# Reshaping an antibody Fv against a Streptomyces tetratricopeptide repeat protein

The target was a tetratricopeptide repeat protein from Streptomyces. Its site comprised the ends of neighbouring helices, the short loops joining them and part of the acidic C-terminal tail.

Target sequence: METLRGAHDQLLARKDLRMAARVRVAIGAAHDHLGETDEAVRALREGAAALRDEEATHYEAQALVALADIQERAQGDPQEVRAHLERALEIYEAGGSPRAGELRERLTGGDDVTG

Starting Fv: VH: QVQLQQSGAELVKPGASVKLSCKASGYTFTKYAMYWVKQRPGQGLEWIGEIMPSTDRTNFNEKFKSKATLTVDKSSSTAYMQLSSLTSEDSAVYYCTRQGRRHYWGQGTLVTVSA VL: DIQMTQSPASLSVSVGETVTITCRASENVYKYLAWYQQKQGKSPQLLVYAASNLADGVPSRFSGSGSGTQYSLKINSLQSEDFGSYYCQHSLRAPWTFGGGTKLEIK

Structure prediction before any mutation:
């Protein structure tokens, strides 16, 4: 964790904002690994927003899916989860990604269907 | 048709160890953490810990950290909990559970520790 | 660890009554709070998640509310199938501790 936070601060100081945002997503994943859901969600929200600001949409979509996965496992707000997945789907469809189909099925499967 | 099928009841002597199993079906085993819960007769629920099958990473309630060992076998989609140095306080029903958009519980395994 | 204090420990009530069960967390859990029902001899089942969202198939007579450190489960017009034990649980960070439970008995 300290290495990731140090790298994040260094990238911000150098104004490498795209890479700094990707490191913040990695910080979120590390928190999730430690069972620190609150810190994971915070870091992933911040990382996804920063990736959006940098127009790094492929990485934004990946971060949003990761965030949705963590929030679902923790039984978090289902409206927020859906919003993240809808934005990720928008990105994947615009890019012609094969991941769009899986995400579309997840969103249209209804509340009584889970993977 | 997600299903968590737990192993049968155990009658064991103090000081022994026991290994409980939880076989998962109907979902992608590596995408969800498996949680374990203890319930003593007439008592409430206690969260023991979790294991993420994709990484084998675990998080525990400190109370159970030296009592329980969590493992998985990805090839059989089975989670295991080993309880060591059994005492009468370990006599309980033990549940495995998978959380996410939907919630699934095993049927429970009764462990009875009797001299 | 986050401690969950649930009250009352037991209630003796009649079919048709309305009950409220409360759960207090030792710190803000930011609505990462679930309610479970456990009927005698059965596994727990999810009723409410994210403080106020009903799980699939749960009757509308159940409702959850709260924020911060204080949360409630309300059961309107109790039915005979509602008797059993109820538990809250937070999912803010490991360990995901449960409340002590509320046993709901027929009067």
């Amino acid at each position: 964790m300290e290495t990731l936070r140090g790298a994040h601060d260094q990238l911000l100081a150098r104004k490498d904002l795209r890479m700094a945002a990707r490191v913040r997503v990695a910080i979120g994943a590390a928190h999730d690994h430690l069972g620190e859901t609150d810190e994971a969600v915070r870091a992933l929200r911040e990382g996804a927003a920063a990736l959006r600001d940098e127009e790094a949409t492929h990485y934004e979509a990946q971060a949003l899916v990761a965030l949705a996965d963590i929030q679902e496992r923790a039984q978090g707000d289902p409206q927020e989860v859906r919003a993240h997945l809808e934005r990720a789907l928008e990105i994947y469809e615009a890019g012609g990604s094969p991941r769009a189909g899986e995400l579309r099925e997840r969103l249209t499967g209804g509340d009584d269907v889970t993977g | 048709q997600v299903q968590l099928q737990q192993s049968g009841a155990e009658l064991v002597k103090p000081g022994a160890s026991v290994k409980l199993s939880c076989k998962a079906s109907g979902y992608t085993f590596t995408k969800y953490a498996m949680y374990w819960v203890k319930q003593r007769p007439g008592q409430g629920l206690e969260w023991i810990g979790e294991i993420m099958p994709s990484t084998d990473r675990t998080n525990f309630n400190e109370k159970f950290k030296s009592k329980a060992t969590l493992t998985v076998d990805k090839s059989s989609s089975t989670a295991y909990m080993q309880l060591s140095s059994l005492t009468s306080e370990d006599s309980a029903v033990y549940y495995c559970t998978r959380q996410g958009r939907r919630h699934y519980w095993g049927q429970g395994t009764l462990v009875t520790v009797s001299a | 660890d986050i401690q969950m204090t649930q009250s009352p420990a037991s209630l003796s009530v009649s079919v048709g009554e309305t009950v409220t069960i409360t759960c207090r967390a030792s710190e803000n859990v930011y609505k990462y709070l679930a309610w479970y029902q456990q009927k005698q001899g059965k596994s727990p089942q999810l009723l409410v998640y994210a403080a106020s969202n009903l799980a699939d198939g749960v009757p509308s007579r159940f409702s959850g509310s709260g924020s911060g450190t204080q949360y409630s489960l309300k059961i309107n017009s109790l039915q005979s199938e509602d008797f059993g034990s109820y538990y809250c649980q937070h999912s803010l960070r490991a360990p995901w501790t449960f409340g002590g439970g509320t046993k709901l008995e027929i009067k």

None of these antibodies was made or assayed, so all structures and binding outcomes are computed predictions. Numbering is sequential along each chain. Antibody residues carry HC or LC for the heavy or light chain, and residues without a prefix belong to the target.

In the starting model, LC CDR3 lay along Gly35 to Asp38, while LC Tyr32, LC Tyr49 and LC Trp96 gathered around the turn from Arg73 to Pro78. HC CDR2 met His33, and HC CDR3 reached Glu72, Gln75 and Arg106. This Fv was the initial working design.

## Round 1: HC G100S/R101L with LC N53D

When HC G100S/R101L and LC N53D were introduced, predicted binding declined sharply. HC Arg101 had rested against Glu72 and hydrogen-bonded to the Arg106 backbone, HC Gly100 had grazed the surface, and LC Asn53 had leaned on Pro78. The variant could not be placed reliably. A more negative antibody may have suited this acidic site poorly, but no single replacement could be blamed.

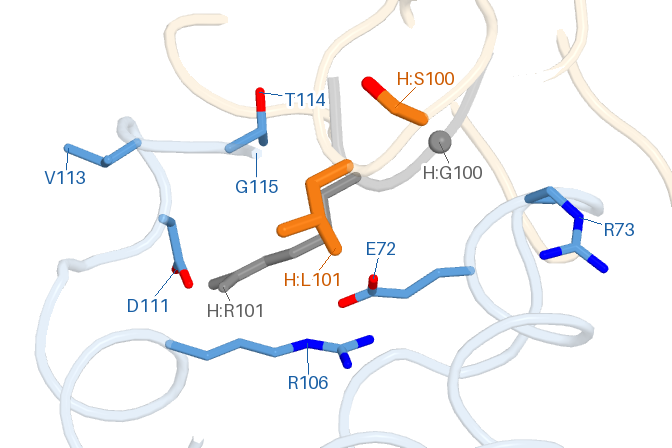
HC G100S/R101L overlaid on the earlier pose, with old side chains gray, new ones orange, and target residues including Glu72, Arg73 and Arg106 blue. Only one of the repeated predictions is pictured each time, with dashes for its possible hydrogen bonds; the description keeps to bonds found in a majority of the models.

## Round 2: LC Y49H

The LC Y49H mutant showed greatly diminished binding in the model. This framework tyrosine had covered Gln75 and Pro78, and with histidine no convincing complex emerged. The smaller, more polar ring probably made a poorer surface for the proline.

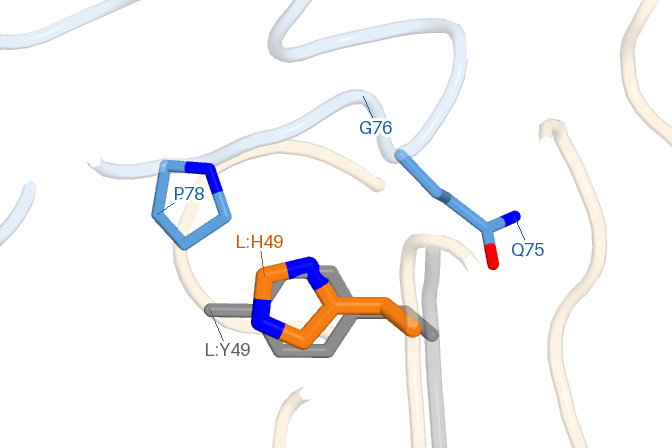
LC Y49H beside Gln75, Gly76 and Pro78.

## Round 3: HC R102F with LC Y49N

The predicted affinity with HC R102F and LC Y49N trailed far behind that of the working design. HC Arg102 had only brushed Asp111, whereas LC Tyr49 had supplied real packing. Losing that ring was a plausible cause, though the paired change and uncertain pose left the question open.

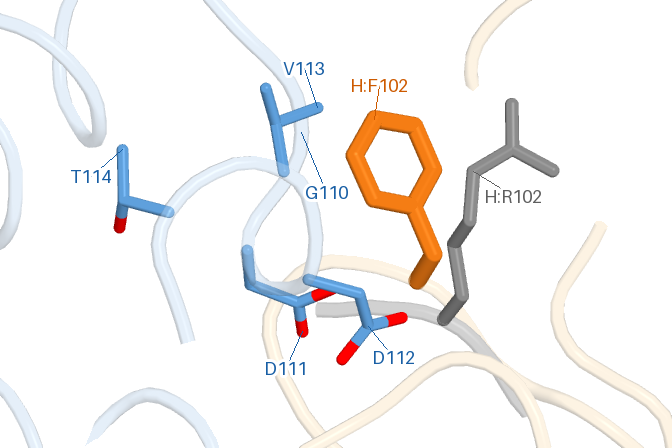
HC R102F near the target tail, Gly110 to Thr114.

## Round 4: HC G100Y with LC Y49F

With HC G100Y and LC Y49F in place, binding was expected to stay about the same. LC Phe49 still covered Gln75 and Pro78, suggesting that the ring mattered more than its hydroxyl. HC Tyr100 lay against Glu72 and Arg73 and hydrogen-bonded to Glu72 and Arg106, but HC Arg101 now approached the like-charged Arg106, perhaps offsetting the gain. Neither replacement was kept.

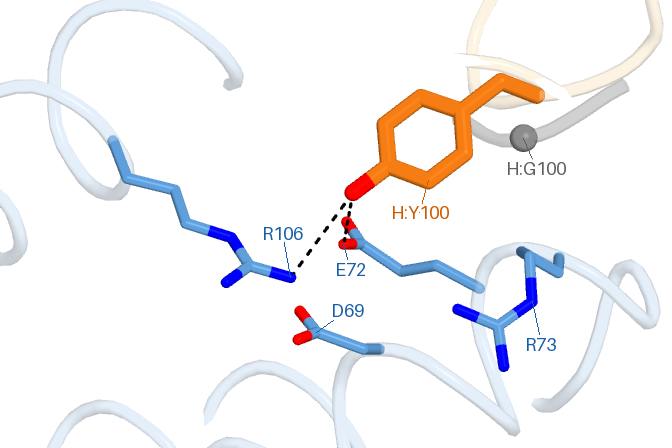
HC G100Y among Asp69, Glu72, Arg73 and Arg106.

## Round 5: LC Y32W

When LC Y32W was introduced, computed binding fell steeply. The tyrosine had fitted against Ala74 and Gly76, small residues that let a ring approach the backbone closely. The indole may have been the wrong shape for that fit, although there was no dependable pose to show it.

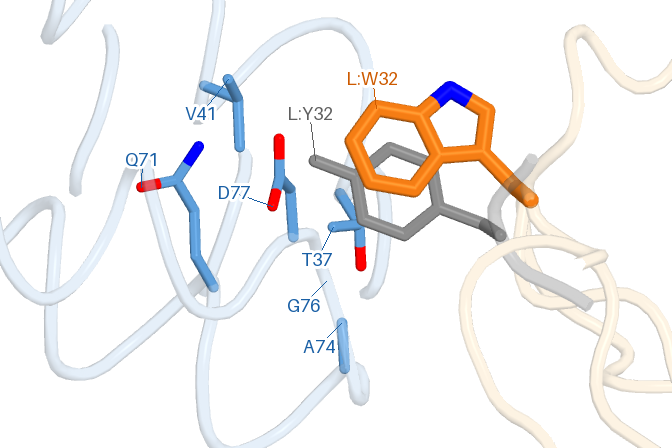
LC Y32W overlaid on the earlier pose near Thr37, Ala74 and Gly76.

## Round 6: HC N59D/Y104I with LC Y32F

The mutant carrying HC N59D/Y104I and LC Y32F had much weaker predicted binding and no settled orientation. HC Asn59 had hydrogen-bonded to the His33 backbone and touched Leu34, and an aspartate side chain could not donate such a bond. Yet the LC Tyr32 hydroxyl was also lost, as was the ring of HC Tyr104, which had no steady target contact, so the cause remained unresolved.

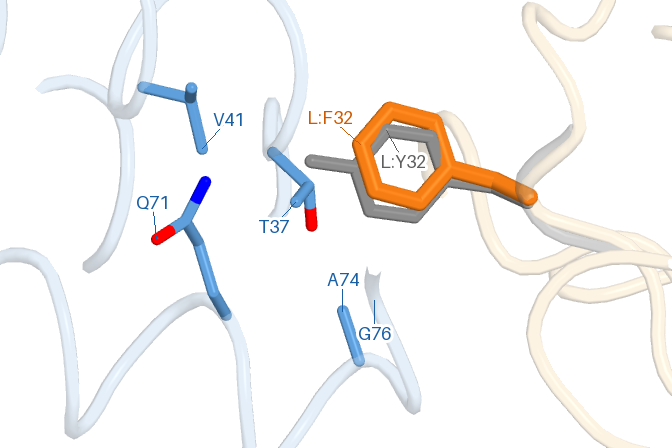
LC Y32F overlaid on the earlier pose near Gln71, Ala74 and Gly76.

## Round 7: HC Y32F

The modelled affinity conferred by HC Y32F roughly equalled that of the working design. The tyrosine had made no persistent contact, and phenylalanine settled against Asp112. Elsewhere HC Arg57 lost its hydrogen bond to His33, possibly an even trade, and the tyrosine stayed.

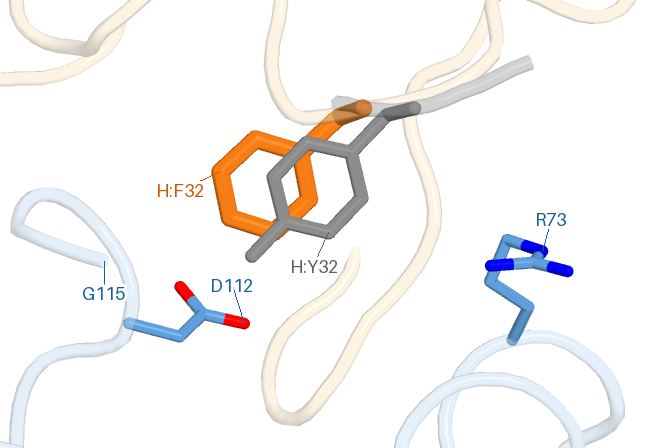
HC Y32F with Arg73, Asp112 and Gly115.

## Round 8: LC S91T

With LC S91T in the antibody, binding was predicted to hold steady. Threonine, like serine, sat against Ala74 and hydrogen-bonded to its backbone. The extra methyl group seemed merely tolerated, and the working design was unchanged.

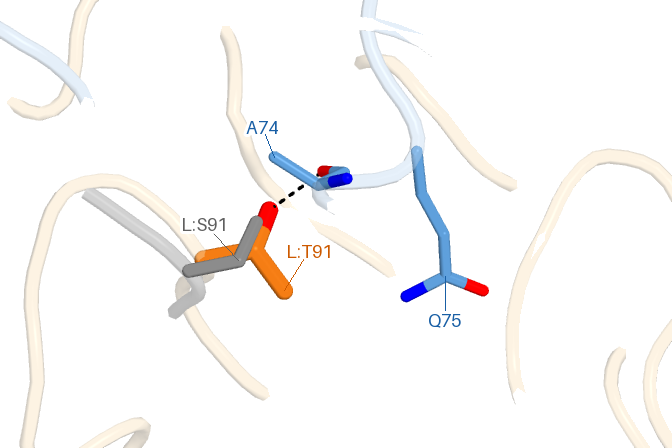
LC S91T next to Ala74 and Gln75.

## Round 9: HC G100E with LC Y32R

When HC G100E and LC Y32R went in together, predicted binding dropped heavily, leaving no trustworthy pose. The first put a carboxylate where glycine had skimmed Glu72, and the second exchanged the ring over Ala74 and Gly76 for a flexible cation. Either repulsion or lost packing could have been responsible.

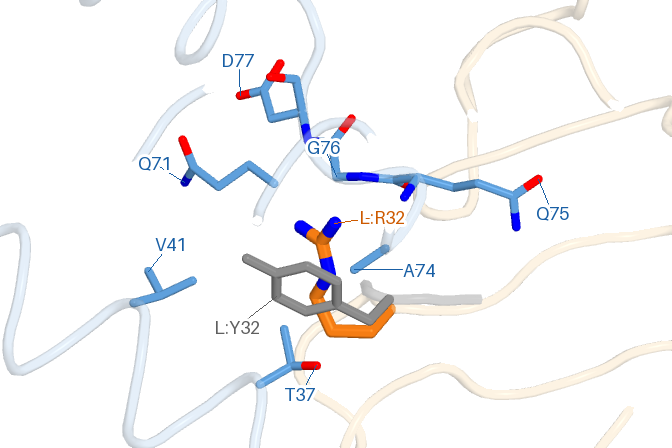
LC Y32R overlaid on the earlier pose near Ala74, Gly76 and Asp77.

## Round 10: HC R57Y

The HC R57Y mutant had severely diminished binding in the calculation. Arginine had both lain against His33 and hydrogen-bonded to it, whereas the tyrosine variant found no clear placement. A rigid, neutral ring apparently could not substitute for the long, charged side chain.

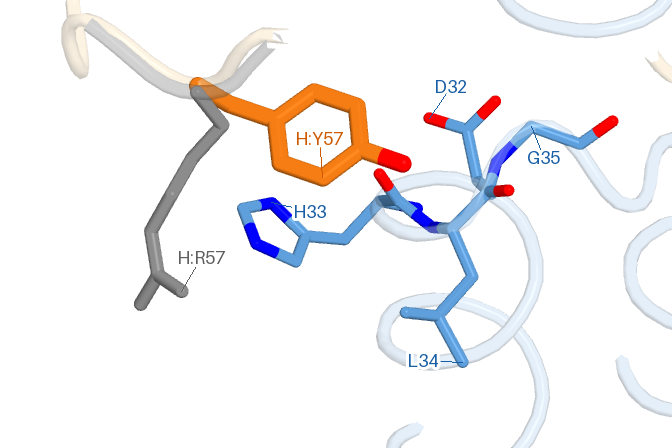
HC R57Y overlaid on the earlier pose beside Asp32 to Gly35.

## Round 11: HC R101E/R102Q

The affinity computed for HC R101E/R102Q fell far short of the working design's. The arginines had sat against Glu72 and near Asp111, respectively. Reversing one charge and removing the other likely spoiled the electrostatic match, though the new contacts could not be defined.

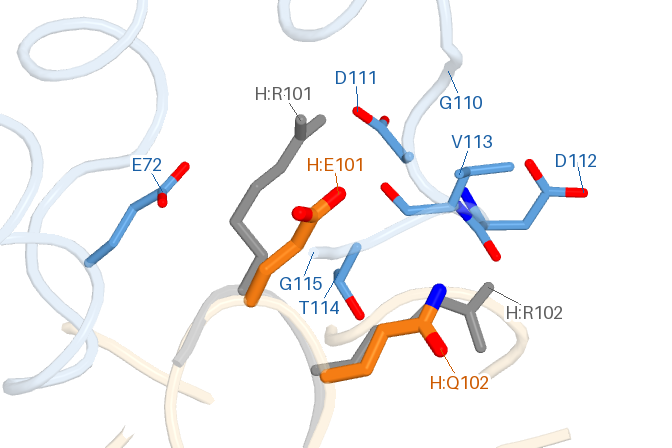
HC R101E/R102Q overlaid on the earlier pose near Glu72, Asp111 and Asp112.

## Round 12: HC R98E with LC Y49T

With HC R98E and LC Y49T, binding was expected to weaken greatly, and the pose became uncertain. Threonine removed the ring from Gln75 and Pro78. HC Arg98 had no stable target contact, but reversing its charge could also have disturbed the loop or its attraction to the acidic surface.

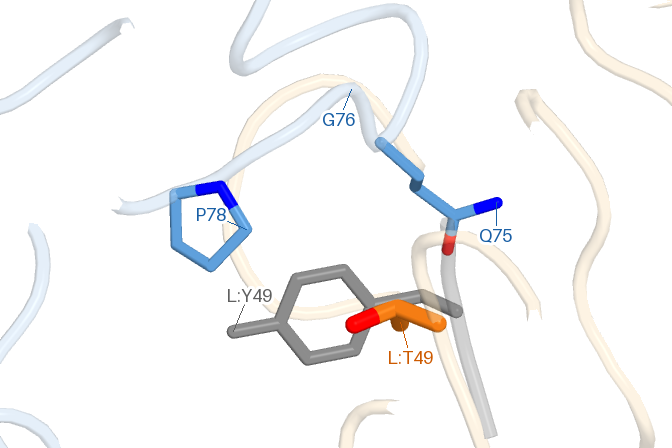
LC Y49T overlaid on the earlier pose beside Gln75, Gly76 and Pro78.

## Round 13: HC Y32I/R102Y with LC Y49N

When HC Y32I/R102Y and LC Y49N were introduced, modelled binding declined. HC Ile32 gained packing against Arg73 and Val113, while HC Tyr102 remained peripheral. LC Asn49 scarcely reached the turn that tyrosine had covered, and LC Ala94 lost its packing on Gly35. The losses apparently outweighed the gain, and the starting Fv remained the working design.

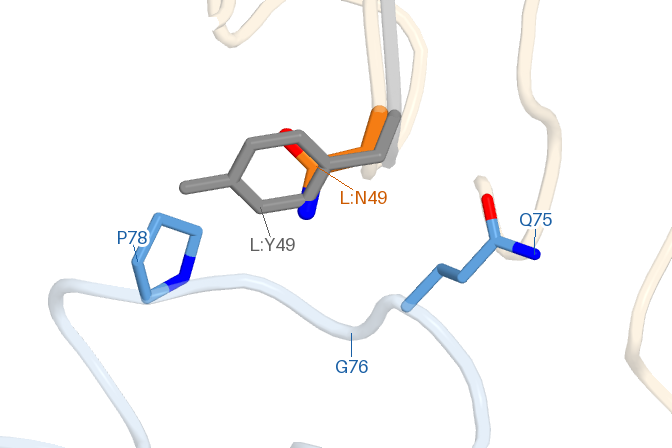
LC Y49N facing Gln75, Gly76 and Pro78.

## Round 14: LC R93N

The LC R93N mutant showed enhanced predicted binding. Arginine had formed a salt bridge with Asp38. Asparagine instead nestled against Glu36 and hydrogen-bonded to the Thr37 and Asp38 backbone and the Asp38 side chain. Backbone groups at the start of a helix often lack partners, which may explain why a short amide suited this spot.

LC Leu92 gave up its backbone-to-backbone bonds to Thr37 and Asp38 for a different bond to Thr37, HC Gln99 gained contact with Gln75, and HC Asn59 left Leu34. This variant became the working design.

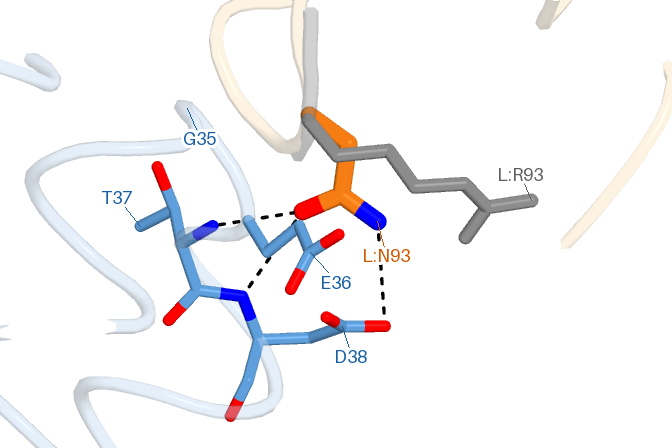
LC R93N against Gly35, Glu36, Thr37 and Asp38.

## Round 15: HC M52R/R102K with LC S91T

The predicted affinity conferred by HC M52R/R102K and LC S91T exceeded that of the working design. Where methionine had made no lasting contact, HC Arg52 formed a salt bridge with Asp32, bonded to its backbone and packed against both it and Arg73, despite the latter's like charge. HC Tyr32 also gained a hydrogen bond to Asp111.

HC Lys102 stayed marginal and LC Thr91 preserved the hold on Ala74. The new salt bridge was an appealing explanation, but it was never examined alone. All three replacements were carried forward.

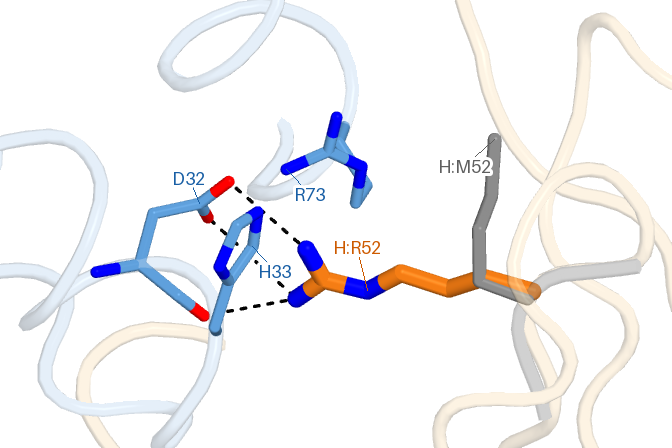
HC M52R with Asp32, His33 and Arg73.

## Round 16: HC H103R with LC A94R

With HC H103R and LC A94R added, binding was predicted to improve. LC Arg94 retained the backbone bond to Gly35 and added packing there and a hydrogen bond to Thr37, as a long side chain with a polar tip can. HC Arg103 kept a hydrogen bond to Gln75 without histidine's packing.

HC Tyr35 and HC Gln99 now engaged Arg73, while HC Arg52 kept only its salt bridge at Asp32 and HC Arg101 released the Arg106 backbone. The benefit could not be divided between the replacements, and both entered the working design.

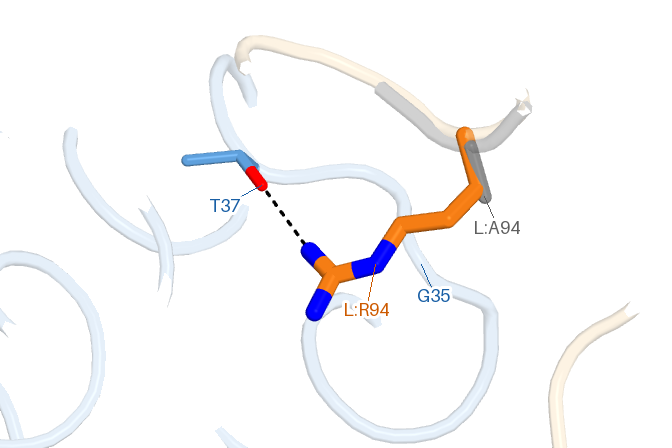
LC A94R beside Gly35 and Thr37.

## Round 17: HC R52L/G100N with LC T91G

When HC R52L/G100N and LC T91G were introduced, computed binding declined sharply. HC Leu52 lost the Asp32 salt bridge, LC Gly91 lost the bond and packing at Ala74, and HC Tyr35 and HC Gln99 let go of Arg73. HC Asn100 gained hydrogen bonds to Gln75 and Asp112, and salt bridges appeared from HC Arg57 to Asp32 and from HC Arg101 to Glu72. These apparently did not compensate, and the variant was dropped.

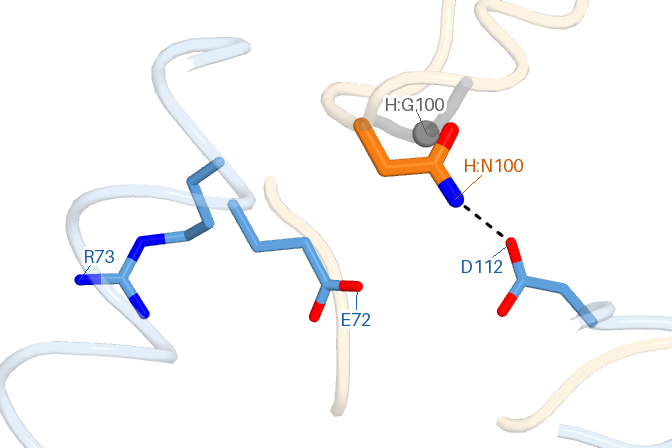
HC G100N near Glu72, Arg73 and Asp112.

## Round 18: HC R57Y/K102M with LC A50T

The mutant with HC R57Y/K102M and LC A50T had far weaker predicted binding and no credible pose. It lost the arginine against His33, a change already costly alone in round 10. Removing a positive charge near Asp111 and Asp112, or crowding Gly76 with a branched threonine, may have added to the damage.

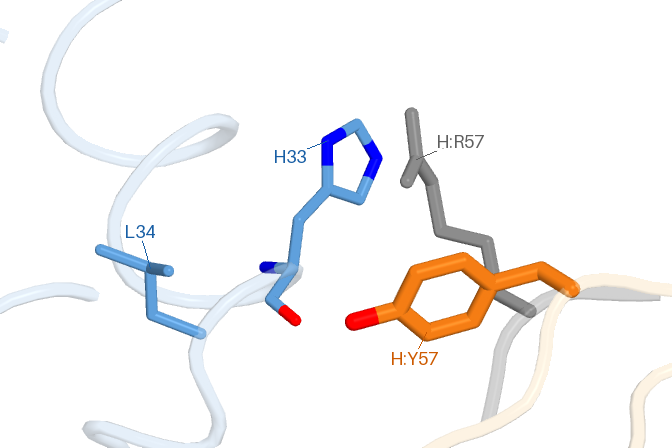
HC R57Y overlaid on the earlier pose beside His33 and Leu34.

## The resulting design and what the target favored

The best design came from round 16 and was predicted to bind far better than the starting Fv. It carried HC M52R/R102K/H103R and LC S91T/R93N/A94R.

Final Fv: VH: QVQLQQSGAELVKPGASVKLSCKASGYTFTKYAMYWVKQRPGQGLEWIGEIRPSTDRTNFNEKFKSKATLTVDKSSSTAYMQLSSLTSEDSAVYYCTRQGRKRYWGQGTLVTVSA VL: DIQMTQSPASLSVSVGETVTITCRASENVYKYLAWYQQKQGKSPQLLVYAASNLADGVPSRFSGSGSGTQYSLKINSLQSEDFGSYYCQHTLNRPWTFGGGTKLEIK

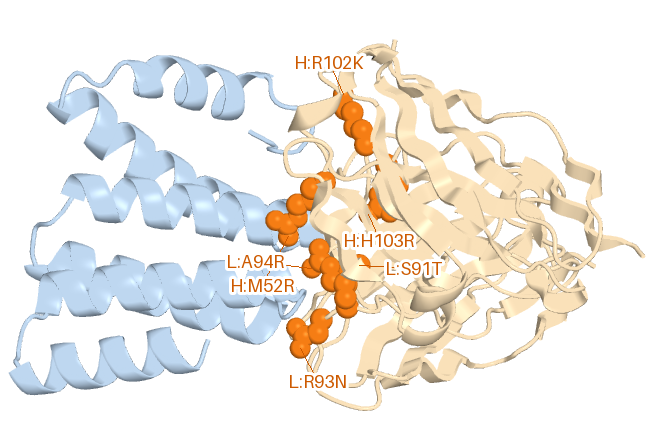
The final complex, with the target pale blue, the antibody pale orange and side chains that differ from the start as orange spheres.

Around the Ala74 to Pro78 turn, the predictions favored close packing: tyrosine at LC 32, a six-membered aromatic ring at LC 49 and a small hydroxyl side chain at LC 91, supported by LC Ala50, LC Asn53 and LC Trp96. Along Gly35 to Asp38 they favored hydrogen bonding, with a short amide at LC 93 and, as part of a paired change, arginine at LC 94.

On the heavy chain, the favored design used long, basic side chains. HC Arg52 paired with Asp32, HC Arg57 lay on His33, HC Arg103 bonded to Gln75, and HC Arg98 and HC Arg101 held the tail at Asp111 and Asp112.

The replacements most clearly disfavored were histidine at LC 49, tryptophan at LC 32 and tyrosine at HC 57. Combinations that introduced acidic residues or put a small polar residue at LC 49 also consistently weakened predicted binding.